# Minibinder variants against a Halomarina DUF5830 family protein

Target, the DUF5830 family protein from Halomarina: MSDETVELGVQLLERLEHEELSLAEVVDRLETITSDPTTTRTILDTAEKRGIVDREDGIIRPTGGRFLRFQSEVVEKKGDFTCRRCGASISTGYFMRLQAGEHGPFGSSCIRKVTGRES

Starting minibinder: PLKEYKELISLLKEYLKTRDKKVAKKIEKFGISEKDLEKYVNEFIDFEVSESTIVYIILKMMYRQGKLSKKFKNIFKNF

The two are predicted to dock like this:
């Protein structure tokens, strides 16, 4: 289990704009980073322990991390990519610039859906 | 494949309730080892969510890790 993967997941949760998510919705977002159930649980437990999310009866509430600044914290790259959310082939990839590293690529609509900027 | 998917869901719900090794053995014919089944269930069973939610999470994760038959592809293609 990589400490970098756990930190990336916790930092993703810190940037979510949703007021609340179901467990399934949180796991869907973490699956852009990892599909390992132990790593997924460690991310959730760590984020809760650090106060990045609150958990109540299967509802996850991000507690007020800083939203991504799309102008400076999202990097656009040209290439031949597969979107980590939907699996589509894309020629322009969008990457979140998180402290633990870049997370992506995503299509433009998918990065907005993952972060909760669009539904 | 829908009939087989519904059978798998039913078996997974039964396994969540009973932890019966006979049920786990029936689930193995879908390509899920008893070891993997136990690992996935143990990580999510203590959340206070519906069995359907837990089964959905587990099946989607297993599918993305290549642990389910690709015959279920159309069931998961919009995730």
């Amino acid at each position: 289990m990589s400490d970098e993967t756990v930190e990336l997941g916790v930092q993703l949760l810190e940037r979510l704009e949703h007021e609340e998510l179901s467990l399934a919705e949180v796991v869907d977002r973490l699956e852009t980073i990892t599909s390992d159930p132990t790593t997924t649980r460690t991310i959730l437990d760590t984020a809760e322990k650090r106060g990045i999310v609150d958990r109540e009866d299967g509802i996850i509430r991000p507690t007020g991390g800083r939203f991504l600044r799309f102008q400076s914290e999202v990097v656009e790259k040209k290439g031949d990519f597969t979107c980590r959310r939907c699996g589509a082939s894309i020629s322009t990839g969008y990457f979140m610039r998180l402290q633990a590293g870049e997370h992506g690529p995503f299509g433009s609509s998918c990065i907005r859906k993952v972060t909760g900027r669009e539904s | 494949p829908l009939k087989e998917y519904k059978e798998l869901i039913s078996l997974l719900k039964e396994y969540l309730k009973t932890r019966d090794k006979k049920v786990a053995k029936k689930i193995e014919k879908f390509g899920i080892s008893e070891k993997d089944l136990e690992k996935y269930v143990n990580e999510f069973i203590d959340f206070e969510v519906s069995e359907s939610t837990i089964v959905y999470i587990i099946l989607k994760m297993m599918y993305r890790q290549g642990k389910l038959s690709k015959k279920f592809k159309n069931i998961f293609k919009n995730f």

Every structure here is computed, and every binding outcome is inferred from those models rather than measured.

## Helices 3 and 4 of the binder

Does F47→L/K60→E show enhanced predicted affinity over the parent, meaning the best design so far? Binder F47 rests against target L23, R41 and R55, while K60 forms salt bridges with target D28 and E31.

Result: No, greatly diminished, with no reliable bound structure. Leucine offers less surface than phenylalanine, and glutamate would face like charges, so either mutation could be responsible.

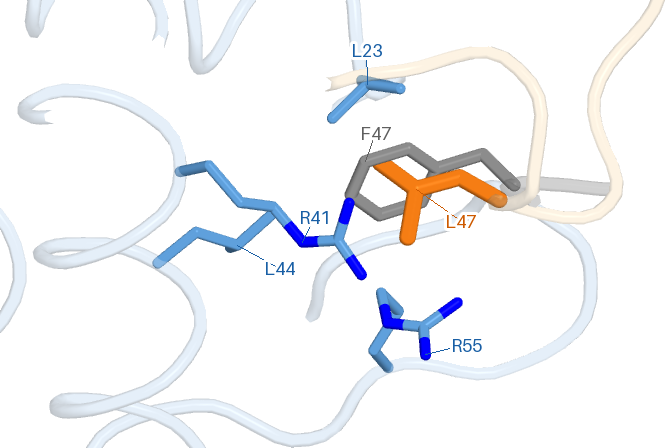
F47→L near target L23, R41 and R55, with the old side chain gray, the new one orange and target residues blue. Only one of the repeated predictions is pictured each time, with dashes for its possible hydrogen bonds; some don't hold up in repeat predictions, and the text doesn't count them.

What does E43→H/F47→E do to predicted affinity? Binder E43 lies against target P37 and T38, hydrogen-bonds to T38, and bonds through its backbone to target R41. F47 covers target L23, R41 and R55.

Result: Reduces it sharply, leaving the binder's placement uncertain. Glutamate might complement the arginines, but probably makes a poor cover for hydrophobic L23.

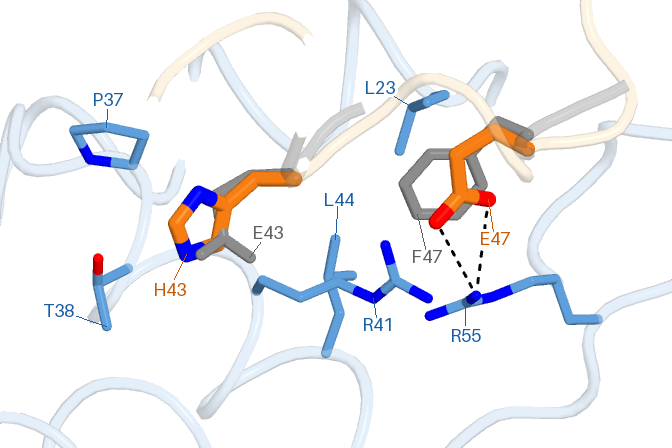
E43→H/F47→E beside target L23, P37, T38, R41 and R55.

Is E43→D/F47→M worth pursuing for binding? It replaces the same neighbors of target T38 and L23.

Result: No, it is predicted to bind far worse, and no dependable complex emerges. Aspartate keeps the charge and methionine the hydrophobicity, which suggests that reach or shape matters too.

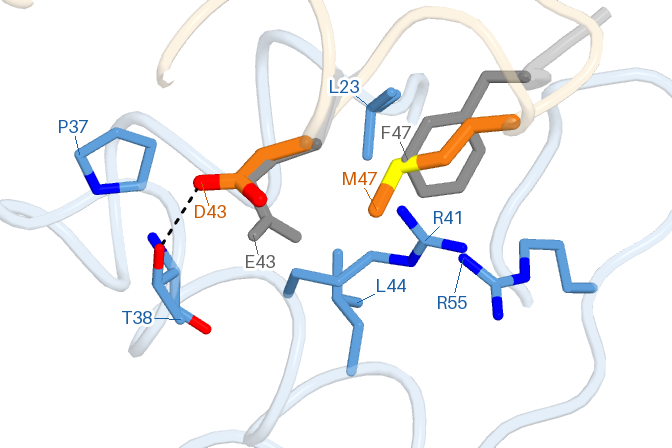
E43→D/F47→M among target L23, P37, T38, R41 and R55.

Is complex formation favored or disfavored by D46→N/M61→Q? Binder D46 forms a salt bridge with target R41, and M61 nestles against target V27, S35, P37 and T40.

Result: Strongly disfavored in the prediction, which finds no convincing arrangement. Neutralizing D46 and putting an amide on a partly hydrophobic patch are both plausible costs.

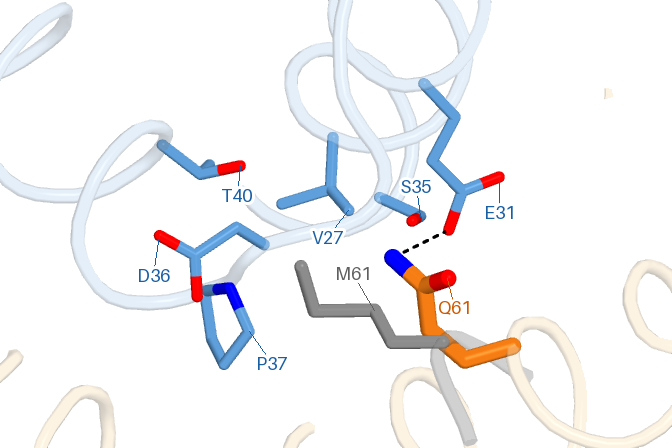
M61→Q near target V27, S35, P37 and T40.

Before K39→Y/F47→N goes on the order sheet, does it hurt binding? Binder K39 pairs with target D36 and touches P37, while F47 sits against target L23, R41 and R55.

Result: Yes, predicted binding suffers badly, and the docking is unreliable. Tyrosine cannot form the salt bridge, and small, polar asparagine is unlikely to fill the ring's space.

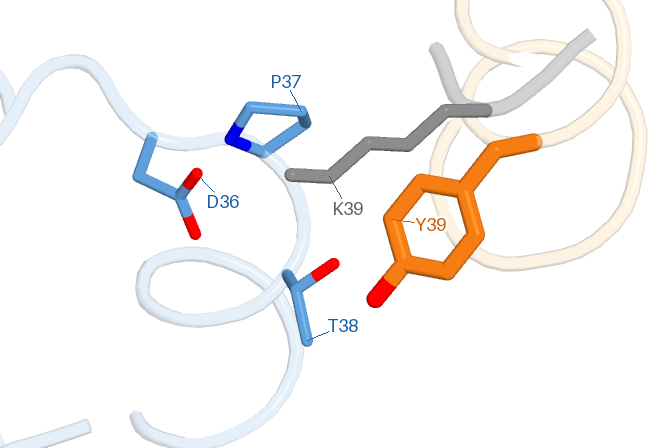
K39→Y, laid onto the parent's pose, near target D36, P37 and T38.

Is binding better after F47→L/I57→Y? Both original residues touch target L23, and I57 also meets target A24 and V27.

Result: No, it is predicted to be much worse, with no trustworthy pose. Shrinking one side chain and enlarging the other may spoil their shared fit around L23.

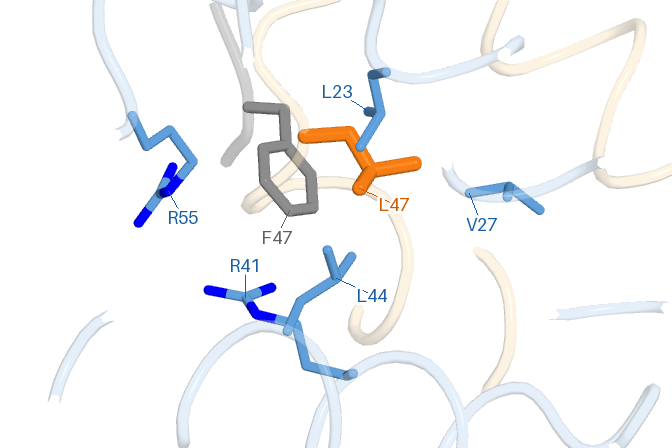
F47→L, laid onto the parent's pose, near target L23, V27, R41 and R55.

Does E43→R/I57→L enhance affinity over the parent? Binder E43 hydrogen-bonds to target T38 and R41, and I57 contacts target L23, A24 and V27.

Result: No, predicted affinity is greatly diminished, and the model cannot settle on a complex. Arginine may be repelled by target R41, while leucine's different branching could disturb the packing.

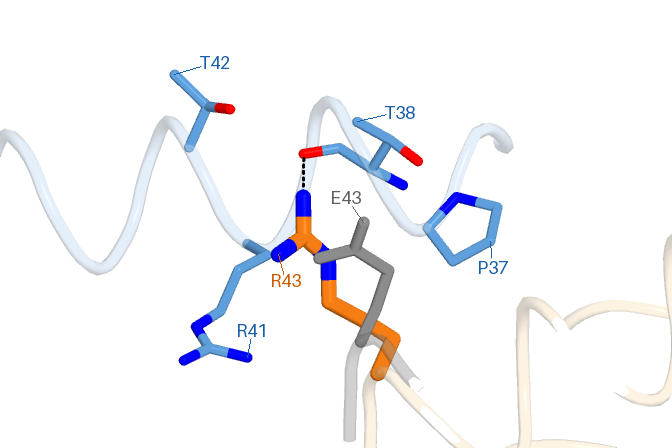
E43→R beside target P37, T38 and R41.

What does E43→V/F47→Q do to affinity? The outgoing glutamate hydrogen-bonds to target T38, and the outgoing ring leans on target L23, R41 and R55.

Result: Reduces it in the prediction, though less severely than the preceding variants. V43 touches target P37 and R41 and keeps the backbone bond, but loses T38. Q47 reaches target L23 and R41 and hydrogen-bonds to R55. Binder F44 and M61 both lose target T40, with F44 gaining L23 and V27. The new contacts apparently fail to repay the losses.

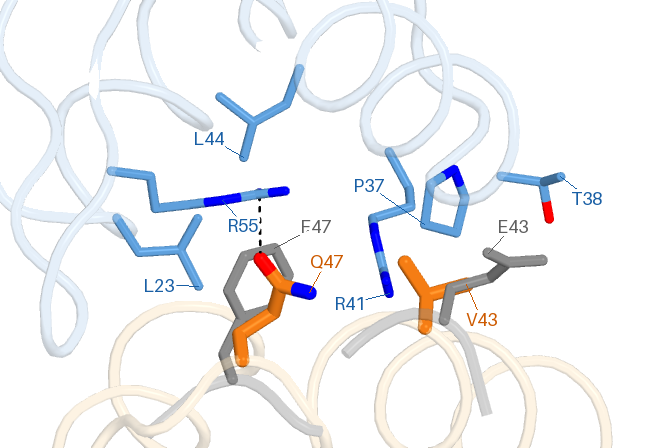
E43→V/F47→Q among target L23, P37, T38, R41 and R55.

## Helix 3 and the loop that follows

Is Y40→T/V49→F worth pursuing? Binder Y40 lies against target P37, and loop residue V49 tucks against target L23 and G58.

Result: No, predicted binding is far worse, with no credible docking. Threonine gives up the favorable meeting of an aromatic ring with proline, and phenylalanine may overfill the valine's site.

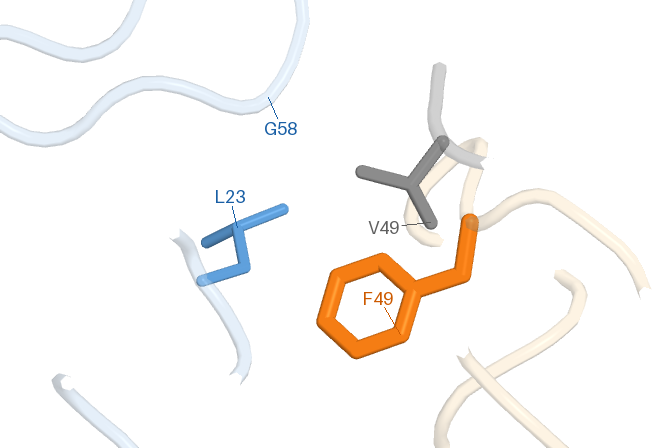
V49→F next to target L23 and G58.

Is the complex favored or disfavored by K39→V/V49→F? Binder K39 contacts target D36 and P37, and V49 contacts target L23 and G58.

Result: Heavily disfavored in the model, which again leaves the pose unresolved. Two setbacks sharing F49 point toward crowding there, although each carries another mutation that could explain it.

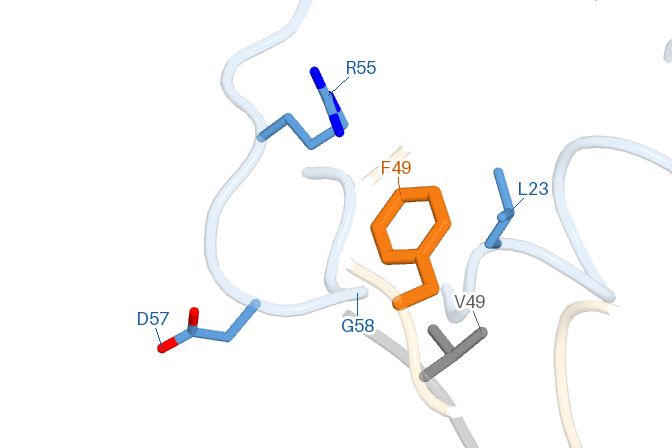
V49→F near target L23, R55, D57 and G58.

## Around target S35 and the binder's C terminus

Would ordering M61→Y/F79→Q mean sacrificing binding? Binder M61 contacts target V27, S35, P37 and T40, whereas terminal F79 only grazes target R85.

Result: No, it is predicted to help, and this variant becomes the parent. Y61 merely brushes target E31 and S35, and Q79 skims target E25, D28, R29 and R85. Binder Y40 gains a hydrogen bond to the target S35 backbone and F44 gains target L23 and V27, while Q65 loses S35. These shifts may contribute, as may a polar terminus among charged neighbors, but neither mutation can be credited alone.

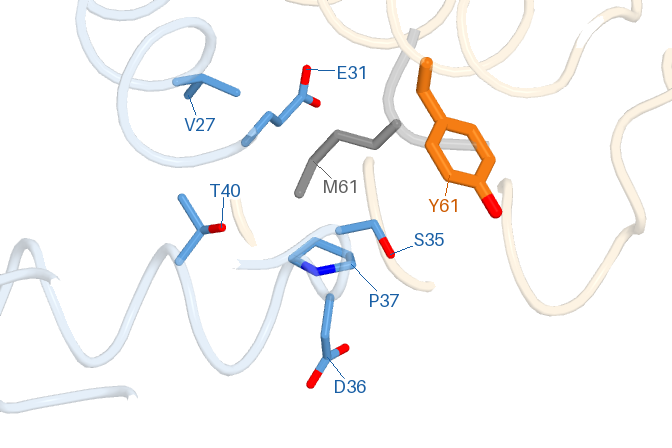
M61→Y near target V27, E31, S35, P37 and T40.

Is binding better after Y40→K/E48→D? In the new parent, Y40 touches target P37 and bonds to the S35 backbone, while E48 sits near the like charge of target D57.

Result: No, the prediction is far worse and gives no dependable structure. Aspartate keeps the negative charge, and lysine removes the ring. Together with the Y40→T variant, this suggests that P37 prefers an aromatic partner.

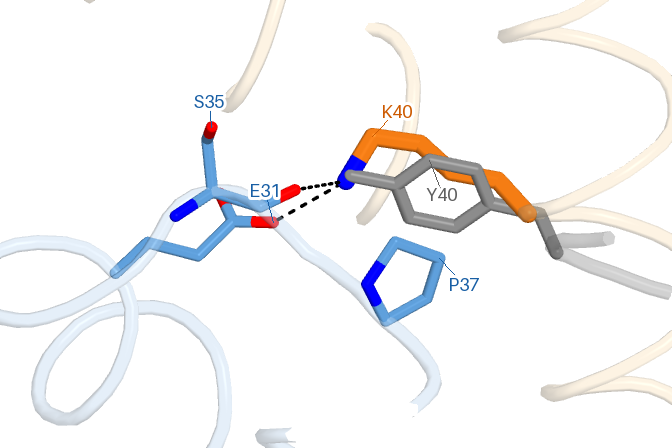
Y40→K near target E31, S35 and P37.

Does I58→V/Y61→M show enhanced affinity over the parent? Binder I58 makes no consistent target contact, and Y61 only lightly meets target E31 and S35.

Result: Yes, predicted affinity is enhanced, and both mutations carry forward. V58 also lacks a lasting contact, while the restored M61 packs against target P37 and T40. Binder K60 gains a salt bridge to target E31 and Q65 regains S35, although the recent gains at Y40 and F44 disappear. Flexible methionine may fit better than tyrosine, but V58 could help indirectly. Evidently Y61 is not needed to beat the starting design.

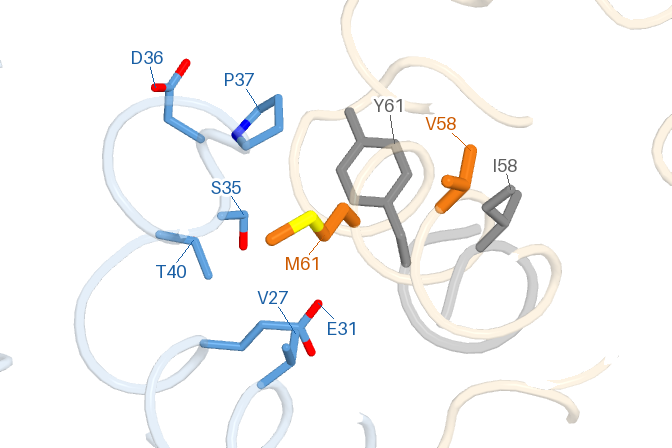
I58→V/Y61→M, with target V27, E31, S35, P37 and T40.

## Around target R41 and D57

What does K39→R/D46→L do to affinity? Binder K39 forms a salt bridge with target D36 and touches P37, and D46 pairs with target R41.

Result: Reduces it steeply in the model. R39 preserves the lysine's contacts, but L46 hardly reaches R41. The missing salt bridge is the likelier cause, consistent with the poor showing of the D46→N variant.

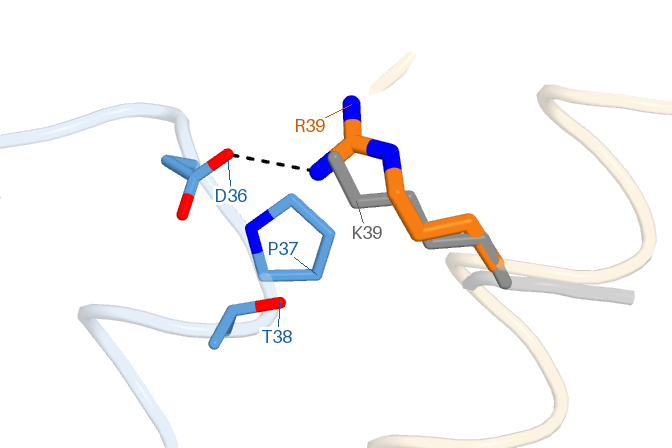
K39→R beside target D36, P37 and T38.

Is F47→W/R64→T worth pursuing for binding? Binder F47 contacts target L23, R41 and R55, while R64 only skirts target E31, S35 and R84.

Result: No, it is expected to bind far worse. W47 keeps the old partners and adds target L44 and I60, and T64 touches target S35 and hydrogen-bonds to E31. Meanwhile, binder F44 loses target P37 and K60 loses its packing against E31. The bulkier ring may unsettle its neighbors, though the contacts do not explain so large a drop.

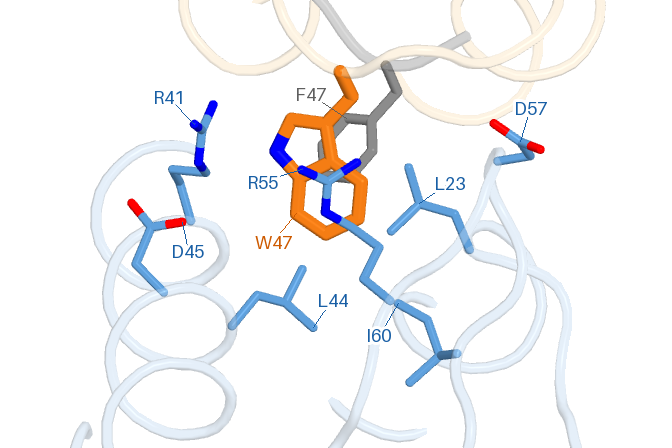
F47→W among target L23, R41, L44, R55 and I60.

Is complex formation favored or disfavored by L12→A/E48→R? Binder L12, in helix 1, has no persistent target contact. E48 presses against target D57, placing two negative charges together.

Result: Favored in the prediction, making this variant the parent. R48 packs against D57 without forming a salt bridge, and A12 makes no regular contact. Binder F47 gains a backbone-to-backbone hydrogen bond with target G58 and F44 gains target L23, while K39 loses D36 and P37. Relief of charge repulsion is the likeliest reason, although an indirect effect of A12 remains possible.

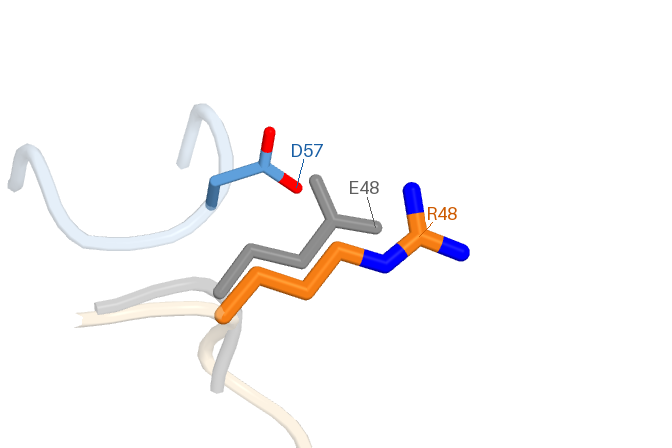
E48→R beside target D57.

Before E43→Q/Q79→K is ordered, does it hurt binding? Binder E43 packs against target P37, T38 and R41 and hydrogen-bonds to the latter two. The Q79 backbone bonds to target R85 and K113.

Result: No, it is predicted to be essentially neutral, so the parent stays. Q43 keeps the packing and the backbone bond to R41 but drops the T38 hydrogen bond, and binder F44 loses target P37. K79 retains the terminal bonds, which need no particular side chain. At position 43, glutamate's size and shape may matter more than its charge.

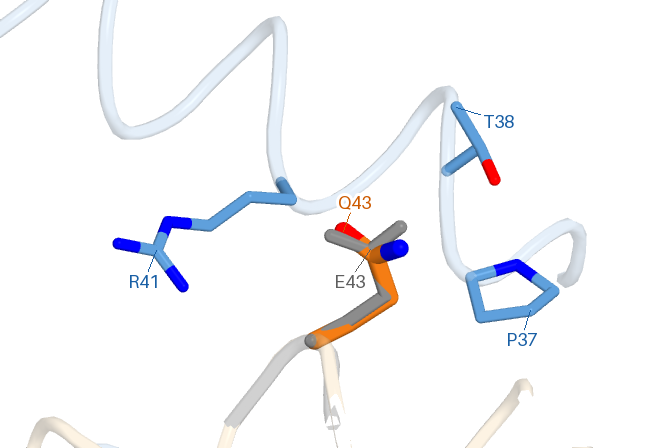
E43→Q near target P37, T38 and R41.

Is binding better after F47→W/M61→F? Binder F47 touches target L23, R41 and R55 and shares a backbone bond with G58, while M61 meets target P37 and T40.

Result: No, it is predicted to be much worse. W47 adds target L44 and I60 but loses the G58 bond, and F61 adds target V27 and S35. Binder Q65 loses target S35, and Q79 exchanges target K113 for D28. Both W47 variants touch more of the target yet fare badly, suggesting that the extra bulk compromises the fit.

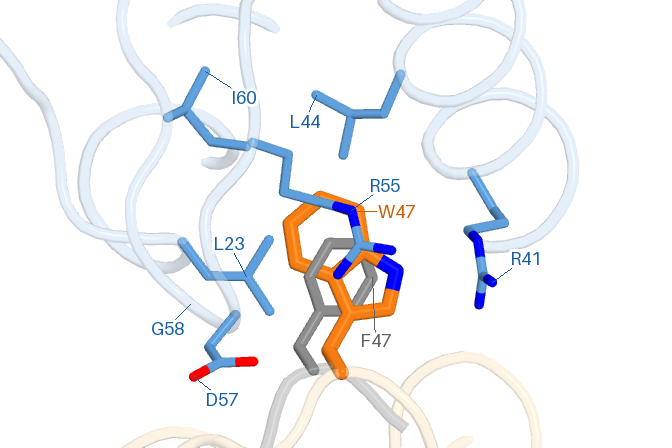
F47→W among target L23, R41, L44, R55, G58 and I60.

## What the target wants from a binder

The best design carries L12→A/E48→R/I58→V/F79→Q. It is predicted to bind far better than the starting design, with a confidently modeled interface.

Final minibinder: PLKEYKELISLAKEYLKTRDKKVAKKIEKFGISEKDLEKYVNEFIDFRVSESTIVYIVLKMMYRQGKLSKKFKNIFKNQ

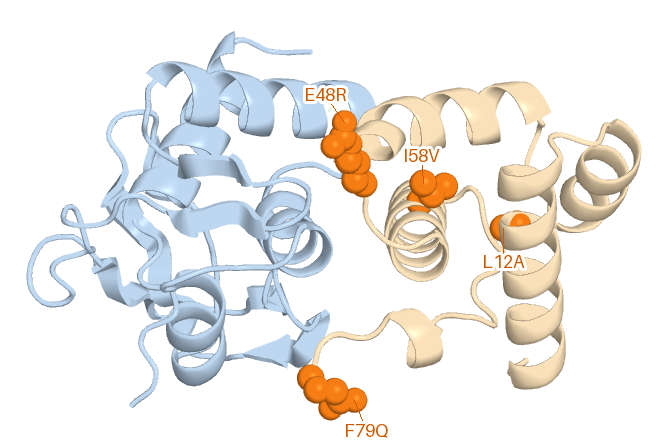
The final complex, with the target pale blue, the binder pale orange and side chains that differ from the start as orange spheres.

Because mutations come in pairs, preferences at single positions remain inferences. The predictions favor a close hydrophobic fit around target L23, supplied by binder F44, F47, V49 and I57. Every variant replacing F47 scores below its parent, whether the substitute is aliphatic, polar, charged or larger. Target P37 is covered by binder Y40, F44 and M61, with an aromatic ring favored at 40 and methionine in the best design at 61.

Around this core, the predictions favor complementary charges: binder D46 against target R41, K60 against target D28 and E31, and arginine rather than an acid at 48, beside target D57. Position 43 appears to suit glutamate or glutamine. Binder Y56 adds packing on target A24 and a hydrogen bond to D28, while N78 and Q79 form hydrogen bonds with target R85. The K39 salt bridge appears dispensable.

The changes to avoid, on these predictions, are removing the rings at 40 or 47, neutralizing D46, reversing the charge of K60, and adding bulk at 47, 49 or 57 simply to touch more of the target.